# Mutating an antibody Fv against a DUF7674 family protein

A tryptophan sits among the helices that form this site on a DUF7674 family protein from Bacillales, with charged side chains and exposed leucines for neighbours. The binder is an antibody Fv. Every structure here is a computed model, and every gain or loss of binding is a prediction rather than a measurement.

Target sequence: MIQKHEVIDLFLSACPSYKERWLHFVSETYDDSEEHLPYIDVSDFAQHVDELYQQQKLTEFPMIFEVLEMLHINGDDYVKELTTIGFLESLQVVKFQAQLNI

Starting Fv: VH: QVQLQQSGTELKKPGASVKISCKATGYTSTVYQDEWIKQRPGHGLEWIGEISTLLGLTNYNENFKGKATFTANTSSNTVYMQLSSLTSEDSAVYYCAREEISEQKKYWGQGTLVTVSA VL: DIVMTQSQKFMSTSVGDRVSVTCKASQNIYRLLAWYQEKPGQSPKTLIYSAYKRQSGVPDRFTGSASGTDFTLTITNVQSEDLAEYFCQQFSGTPYTFGGGTKLEIK

Here is the predicted structure of the unmutated complex.
Amino acid sequence: MIQKHEVIDLFLSACPSYKERWLHFVSETYDDSEEHLPYIDVSDFAQHVDELYQQQKLTEFPMIFEVLEMLHINGDDYVKELTTIGFLESLQVVKFQAQLNI
Amino acid sequence: QVQLQQSGTELKKPGASVKISCKATGYTSTVYQDEWIKQRPGHGLEWIGEISTLLGLTNYNENFKGKATFTANTSSNTVYMQLSSLTSEDSAVYYCAREEISEQKKYWGQGTLVTVSA
Amino acid sequence: DIVMTQSQKFMSTSVGDRVSVTCKASQNIYRLLAWYQEKPGQSPKTLIYSAYKRQSGVPDRFTGSASGTDFTLTITNVQSEDLAEYFCQQFSGTPYTFGGGTKLEIK
């Protein structure tokens, strides 16, 4: 079963355009000794996906959805929740904030 | 400690093929990306391509499409590169390398010498 | 393809000196760059990743820096064991190309 610490690596494999943003996000969010918080990491990825959608850069979307399906089917209980609630709710929050122009 | 062990030296004739293995030990993540690199004297390092074993994704440098083919055996934690239709230009040291994408840590194999001569 | 240029093929220095190895990218690669050390008879070893972060076990006399598309590996207090060839590699776009290498000689 896919475990929580493997989730972001799957998204990075599916979405190479996220690599640069990921490195910046990590450098701003964690110091070298901190454990990652999967919901925060996945939330940042969801923001990147929303930006790709707004720019109509959709070439990576098929593989992103393949990973979401894989995480839902082959993930442990934590990962299943992370992908459905964590990722999808993060997309909804990002769209709401963008509509408010804040 | 992560270690990548590659198969040994290969002596081949033009037109043959060769399959190089790269076995990882000491690494526990099931999600990783393996690269293959060619080194010829005086030509530096050339990126051949990469394989993501869990997703089954391969990405080849255009210069190596049709020359190199990557496969993996996830149960033995081993990746392979096959080089086809060998010529003298394929004589080189070939490295495998493994990257933890999220941390960008890279570990190198010891290299495999392939010599192609008539 | 993204071209990585290491304009100095050979450099000579002395123990205790400071030396800088440069690598220039043909386009913006942000911080997606690594530096490798290849000592004679050994496989490459990662020194720096993400342009500026040292891999575990690398002495702090090795530092990475960047300005735009110009990347620098700086070695302070050079030691005799730093005799090696140094390569950069970019990870911004496939193929993930390498610089041509810089051979550092120690007097």

Numbering runs sequentially along each chain. Antibody residues are marked heavy or light, and all others, including that tryptophan, Trp22, belong to the target.

## Heavy T30N

Heavy Thr30, in CDR-H1, hydrogen-bonds to Glu6 through both backbone and side chain. T30N is predicted to improve binding. The asparagine keeps both interactions and also packs against the glutamate, perhaps because its amide reaches further than a threonine hydroxyl. This becomes the best design so far.

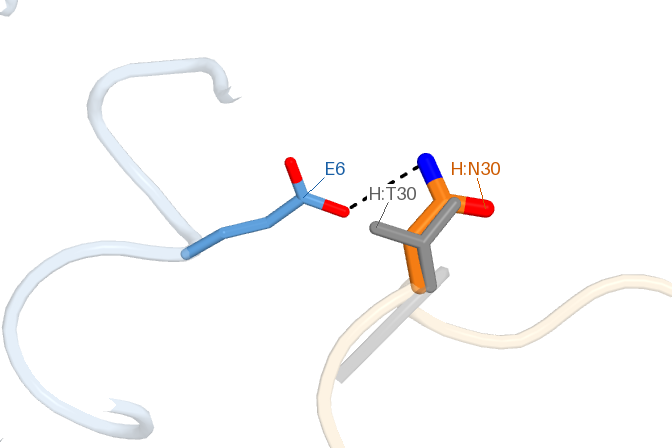
Heavy T30N beside Glu6, with the old side chain gray, the new one orange and target residues blue. In every panel, a dashed line is a polar contact in that particular model; the text counts only contacts that most of the models share.

## Heavy S29T + N30A

Heavy Ser29 only grazes Glu6, while heavy Asn30 bonds to it and packs against it. Predicted affinity falls with S29T + N30A. The threonine remains peripheral, and the alanine keeps just the backbone hydrogen bond. Loss of the amide is the likelier cause, though the two mutations are not separated. Heavy Asn30 stays.

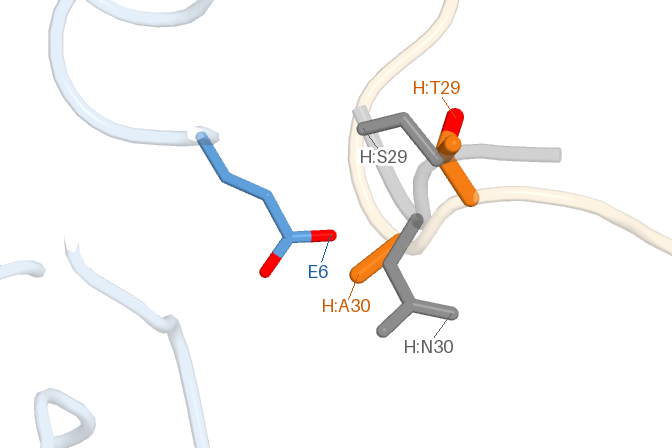
Heavy S29T + N30A next to Glu6.

## Heavy L55F

Heavy Leu55, in CDR-H2, lies on a largely hydrophobic patch made of Leu10, Ser13, Val67 and Met70. The L55F variant shows reduced binding in the model. The pose shifts, with the ring leaving Leu10 and Met70 and picking up Ala14, Met63 and Glu66. Heavy Gln33 and Glu50 gain polar contacts with Lys19, but CDR-H1 loses part of its hold on Glu6. The ring seems too large for the leucine's place.

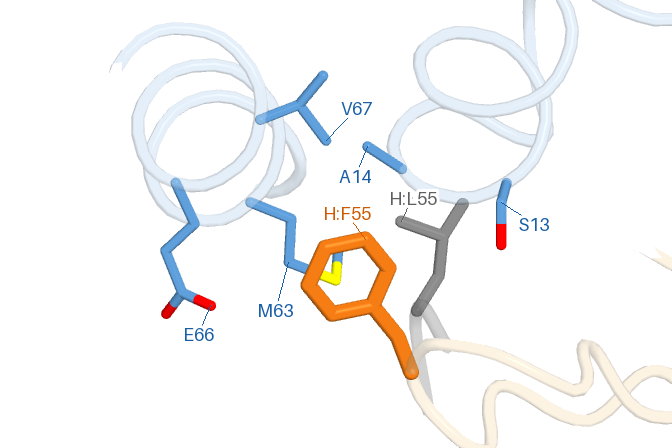
Heavy L55F with Ser13, Ala14, Met63, Glu66 and Val67, the old binder laid onto the new pose.

## Light Y52I + Y96W

Light Tyr52, in CDR-L2, has no steady contact with the target, whereas light Tyr96, in CDR-L3, hydrogen-bonds to Lys19. With Y52I + Y96W, the target is expected to find the Fv a much looser partner. No reliable pose emerges. Tryptophan lacks the hydroxyl that can accept a bond from lysine, a plausible cause, although the isoleucine may contribute.

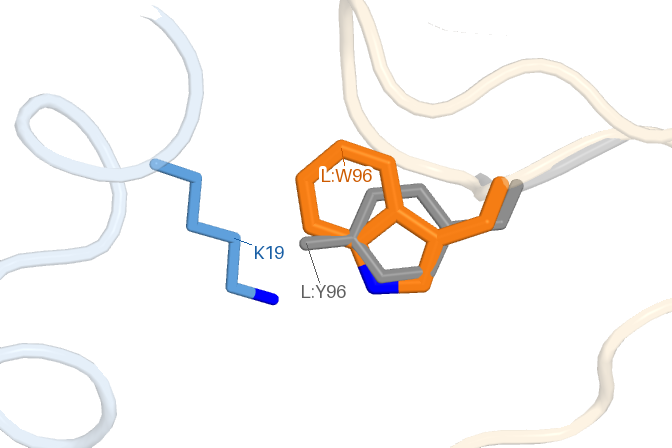
Light Y96W near Lys19, the variant laid onto the earlier design's pose.

## Heavy V31T + light S50H

Heavy Val31 packs against Glu6, Asp9 and Leu10, and light Ser50 just brushes Leu23. These become threonine and histidine, and the predicted grip loosens sharply. The model cannot place the Fv with confidence. A hydroxyl may be unwelcome against Leu10, or the imidazole may crowd Leu23.

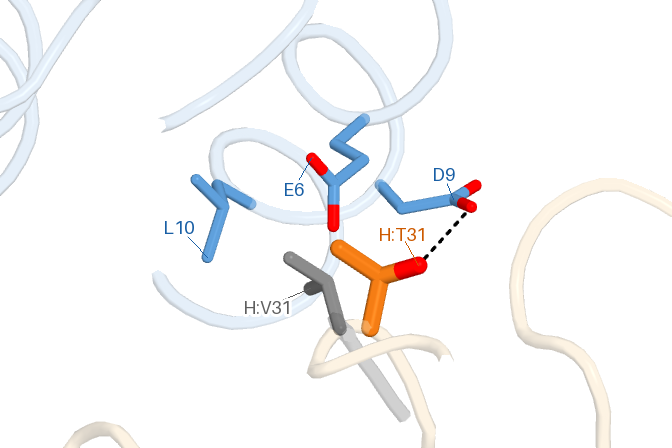
Heavy V31T with Glu6, Asp9 and Leu10.

## Heavy S102R

Heavy Ser102, in CDR-H3, makes backbone hydrogen bonds to Asp9 and Trp22, bonds to Asp9 through its hydroxyl, and rests on the tryptophan. S102R is predicted to impair binding severely, and leaves the pose uncertain. Arginine might look like a natural partner for aspartate, but the spot appears to need a small side chain that lets the backbone come close.

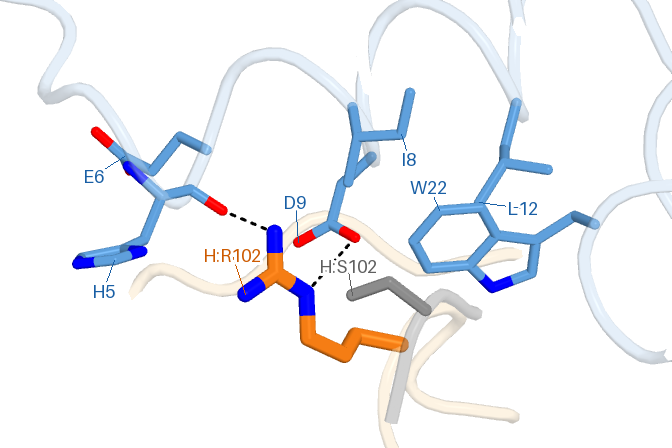
Heavy S102R among His5, Glu6, Ile8, Asp9, Leu12 and Trp22.

## Heavy S29D + Q104L

Heavy Ser29 sits at the edge of Glu6, and heavy Gln104 makes only glancing contact with Leu23. Computed affinity drops steeply after S29D + Q104L. There is no dependable pose to inspect. The aspartate would bring negative charge near Glu6, and the leucine could disturb CDR-H3, but neither explanation is tested alone.

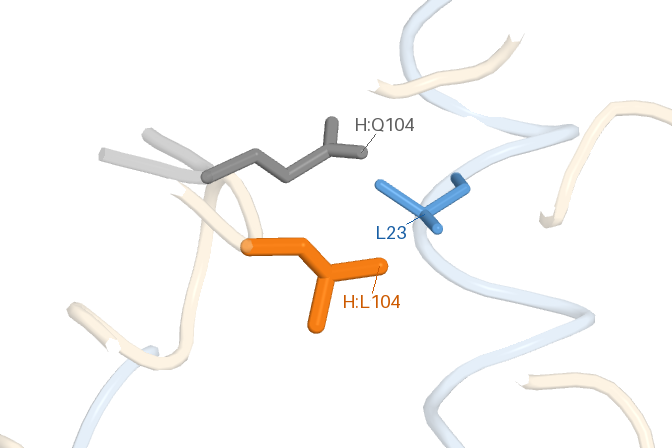
Heavy Q104L beside Leu23.

## Light R31L

In the best design so far, light Arg31 of CDR-L1 hydrogen-bonds to Ser27. The R31L variant shows greatly reduced binding in the prediction, with no settled pose. Leucine cannot make that side-chain bond, and it removes a positive charge from a loop facing Glu20. Both losses may matter.

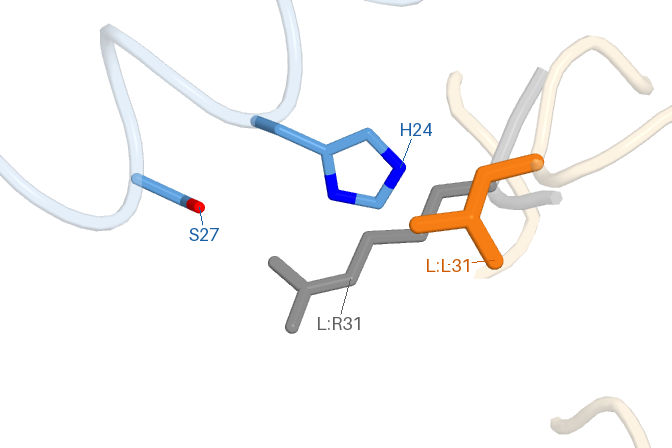
Light R31L with His24 and Ser27.

## Heavy L55I + S102V

Heavy Leu55 covers the patch around Val67 and Met70, and heavy Ser102 engages Asp9 and Trp22. If L55I + S102V is built in, the target should find a far looser partner, by the model's estimate. The docking becomes unreliable. Both replacements branch at the beta carbon, adding bulk beside the backbone, and valine also gives up the hydroxyl that bonds to Asp9. Either could be responsible.

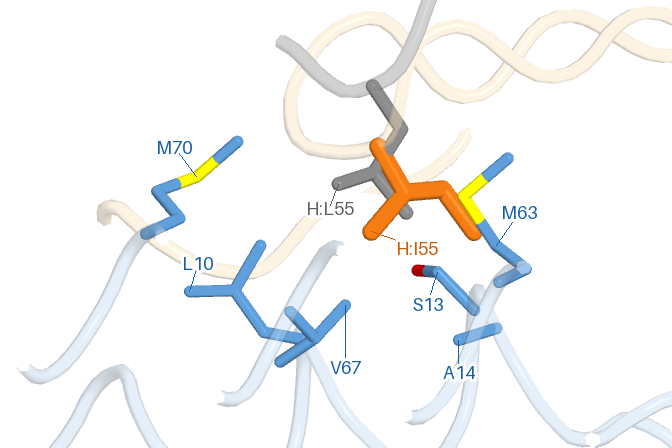
Heavy L55I with Leu10, Ser13, Ala14, Met63, Val67 and Met70, the variant laid onto the earlier design's pose.

## Heavy T58I + light Y30D

Heavy Thr58 makes no lasting contact with the target, and light Tyr30 packs on Glu20. The Fv takes on T58I + Y30D, and its predicted grip stays about as it was. The isoleucine remains out of contact. The aspartate sits close to the like-charged Glu20 but packs and hydrogen-bonds with His24, which may offset the repulsion. Neither mutation is carried forward.

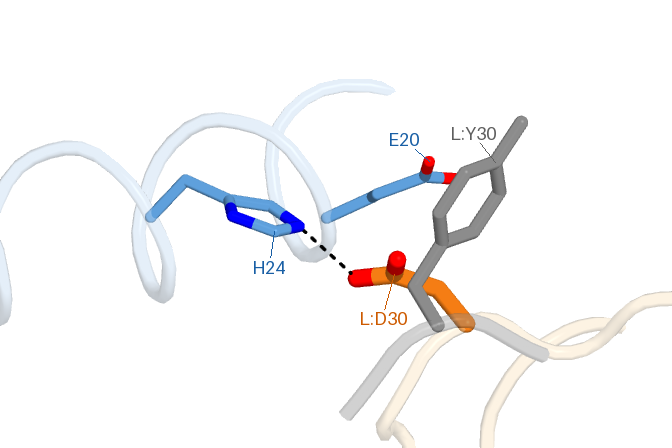
Light Y30D with Glu20 and His24.

## Light Y30S + L32F

Next to light Tyr30 and its contact with Glu20, light Leu32 packs across Lys19, Glu20 and Leu23. Y30S + L32F is expected to impair binding. Both new residues keep the same partners, and heavy Ser52 gains a hydrogen bond to Ser13, but light Tyr96 loses its bond to Lys19. The ring may nudge the lysine aside, though the smaller serine could also cost some packing.

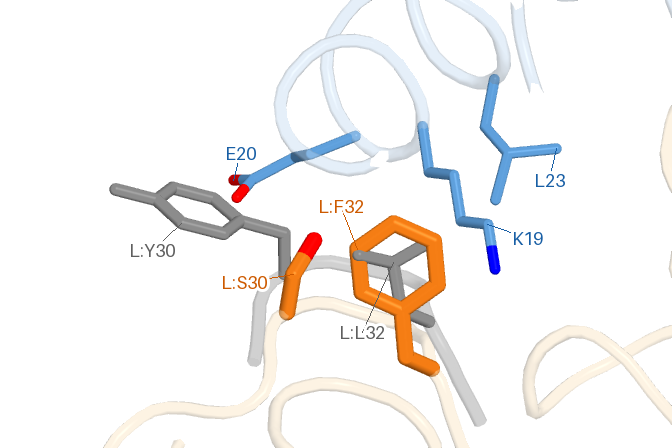
Light Y30S + L32F against Lys19, Glu20 and Leu23.

## Light L32H

Here light Leu32, lying over Lys19, Glu20 and Leu23, changes alone. Modelled affinity is reduced after L32H. The histidine touches the same residues, yet the bond from light Tyr96 to Lys19 disappears again. That recurrence suggests a flat ring fits here less well than leucine does.

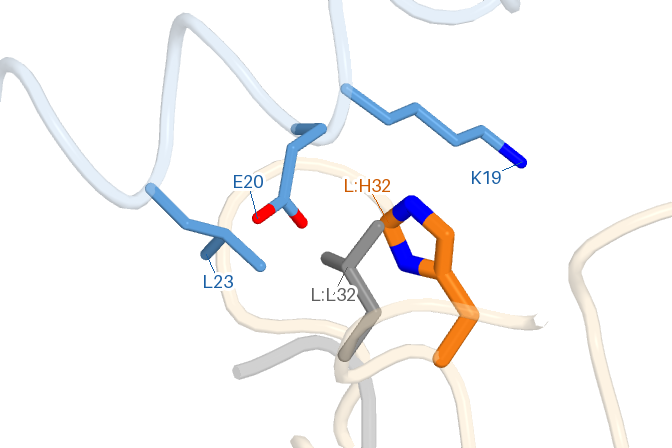
Light L32H against Lys19, Glu20 and Leu23.

## Light Y30K + K53I

Light Tyr30 rests on Glu20, and light Lys53, in CDR-L2, skims Val26. The Y30K + K53I variant shows weaker predicted binding, and its pose is doubtful. Lysine near a glutamate and isoleucine near a valine both sound reasonable, so the earlier contacts do not explain this result.

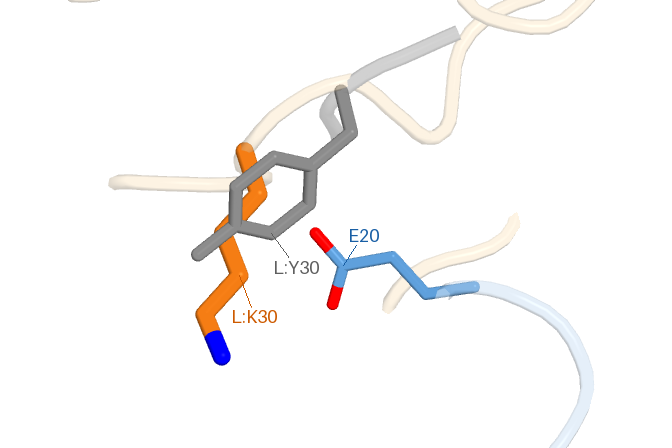
Light Y30K beside Glu20.

## Heavy S52Q + I101L

Heavy Ser52 lightly touches Ser13, while heavy Ile101, in CDR-H3, packs on Leu12 and makes a backbone hydrogen bond to Asp9. Given S52Q + I101L, the target is predicted to find a tighter partner. The glutamine only grazes Leu10 and Ser13. The leucine spans Leu12 and Ser13, though without the backbone bond, and heavy Asn30 reaches the backbone of Met1. Leucine may suit this helix surface better, but the credit belongs to the pair, and both mutations enter the best design so far.

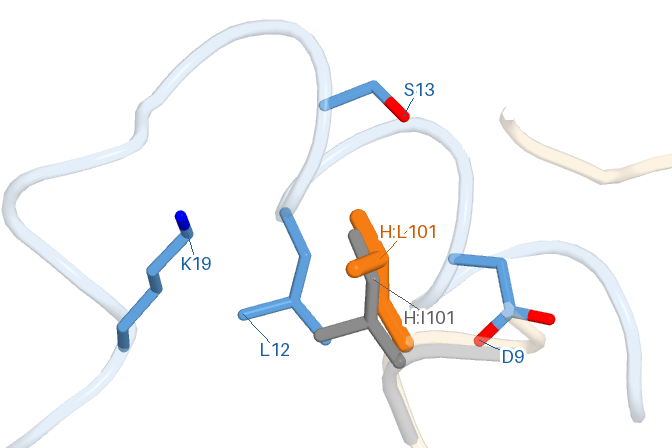
Heavy I101L with Asp9, Leu12, Ser13 and Lys19.

## Light L32W

In the updated design, light Leu32 packs on Lys19 and Glu20. It is changed to tryptophan, and the computed grip loosens. The indole lies on Trp22 and Leu23 instead, heavy Gln104 loses its packing on Leu23, and heavy Glu100 comes close to the like-charged Asp9. Once more a ring seems to disturb its surroundings, and the leucine stays.

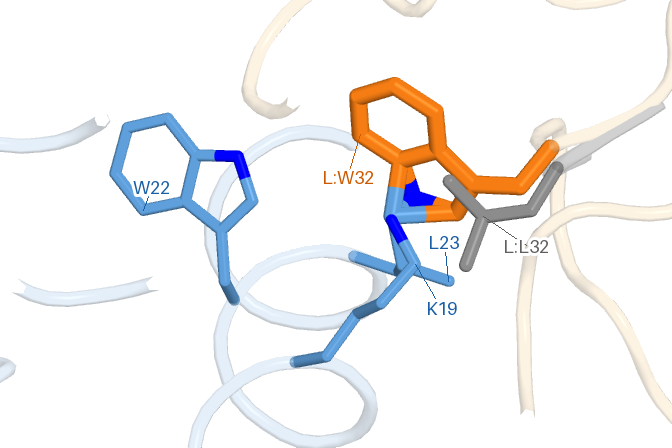
Light L32W with Lys19, Trp22 and Leu23, the old binder laid onto the new pose.

## Light A51V + F91W

Light Ala51 has no steady target contact, and light Phe91, in CDR-L3, scarcely reaches Lys19. A51V + F91W is predicted to improve binding. The valine stays out of contact, but the tryptophan packs on Lys19 and Leu23 and gains a backbone hydrogen bond with Lys19. Light Ser50 now packs on Leu23, and heavy Leu101 regains the backbone bond to Asp9 while letting go of Ser13. The indole plausibly fills space that phenylalanine left open, though an indirect effect of the valine cannot be excluded. Both are kept.

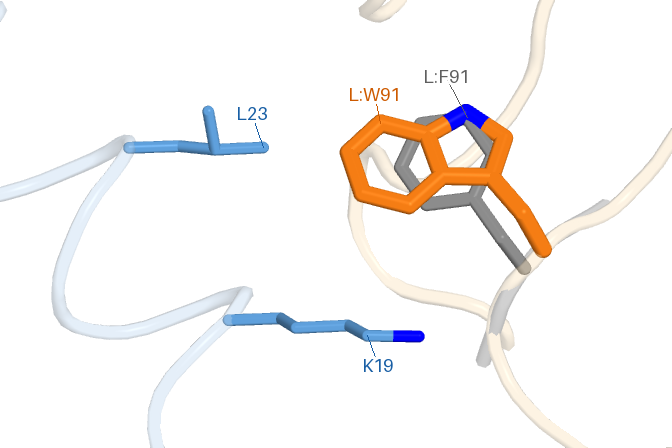
Light F91W against Lys19 and Leu23.

## Light S50P

Light Ser50, in CDR-L2, now lies against Leu23. Predicted affinity is greatly reduced after S50P. Proline keeps that contact, but light Arg31 comes off Leu23, and hydrogen bonds from heavy Ser29 to Glu6 and heavy Asn30 to Met1 are lost. Its constrained backbone may distort the loop and alter how the whole Fv sits. The serine is retained.

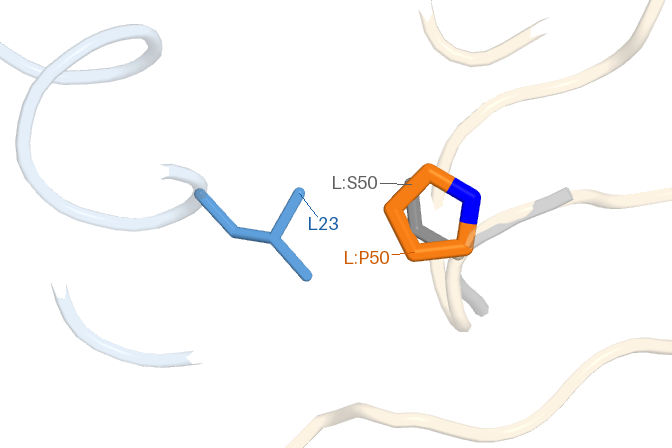
Light S50P beside Leu23.

## The resulting design

The best design overall carries heavy T30N + S52Q + I101L and light A51V + F91W. It is predicted to bind far better than the starting Fv, and its interface is modelled with confidence.

Final Fv: VH: QVQLQQSGTELKKPGASVKISCKATGYTSNVYQDEWIKQRPGHGLEWIGEIQTLLGLTNYNENFKGKATFTANTSSNTVYMQLSSLTSEDSAVYYCAREELSEQKKYWGQGTLVTVSA VL: DIVMTQSQKFMSTSVGDRVSVTCKASQNIYRLLAWYQEKPGQSPKTLIYSVYKRQSGVPDRFTGSASGTDFTLTITNVQSEDLAEYFCQQWSGTPYTFGGGTKLEIK

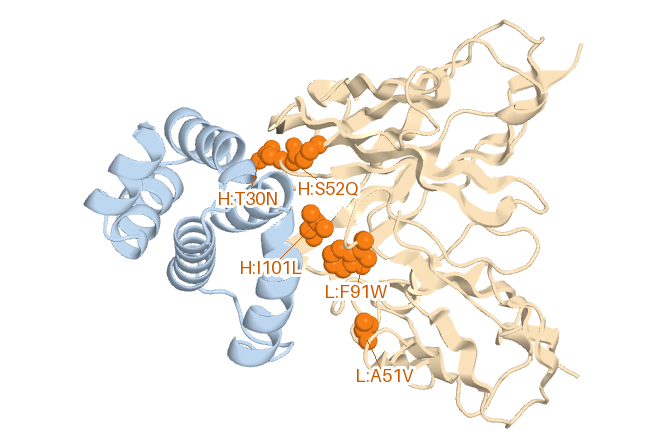
The whole final complex, with the target pale blue, the binder pale orange and the side chains that differ from the start as orange spheres.

## What this target wants

On the heavy chain, the predictions favor asparagine at 30 to engage Glu6 and the backbone of Met1, with heavy Val31 packed alongside. Heavy leucines 54, 55 and 57 cover the hydrophobic surface of Leu10, Met63, Val67 and Met70. Heavy Gln52 and Leu101, favored as a pair, meet Ser13 and Leu12, and a small serine at heavy 102 fits against Asp9 and Trp22.

On the light chain, the models favor enclosing Lys19 and Leu23 with leucine at 32 and tryptophan at 91, the latter tested only with light Val51, while light Tyr96 hydrogen-bonds to the lysine. Light Arg31 and Lys53 finish in salt bridges with Glu20 and Asp32, respectively.

The predictions argue against rings at light 32, phenylalanine at heavy 55, a bulky side chain at heavy 102, proline at light 50 and a hydrophobic replacement for light Arg31. Extra bulk looks most useful where a residue falls just short of the target, and risky where the fit is already close.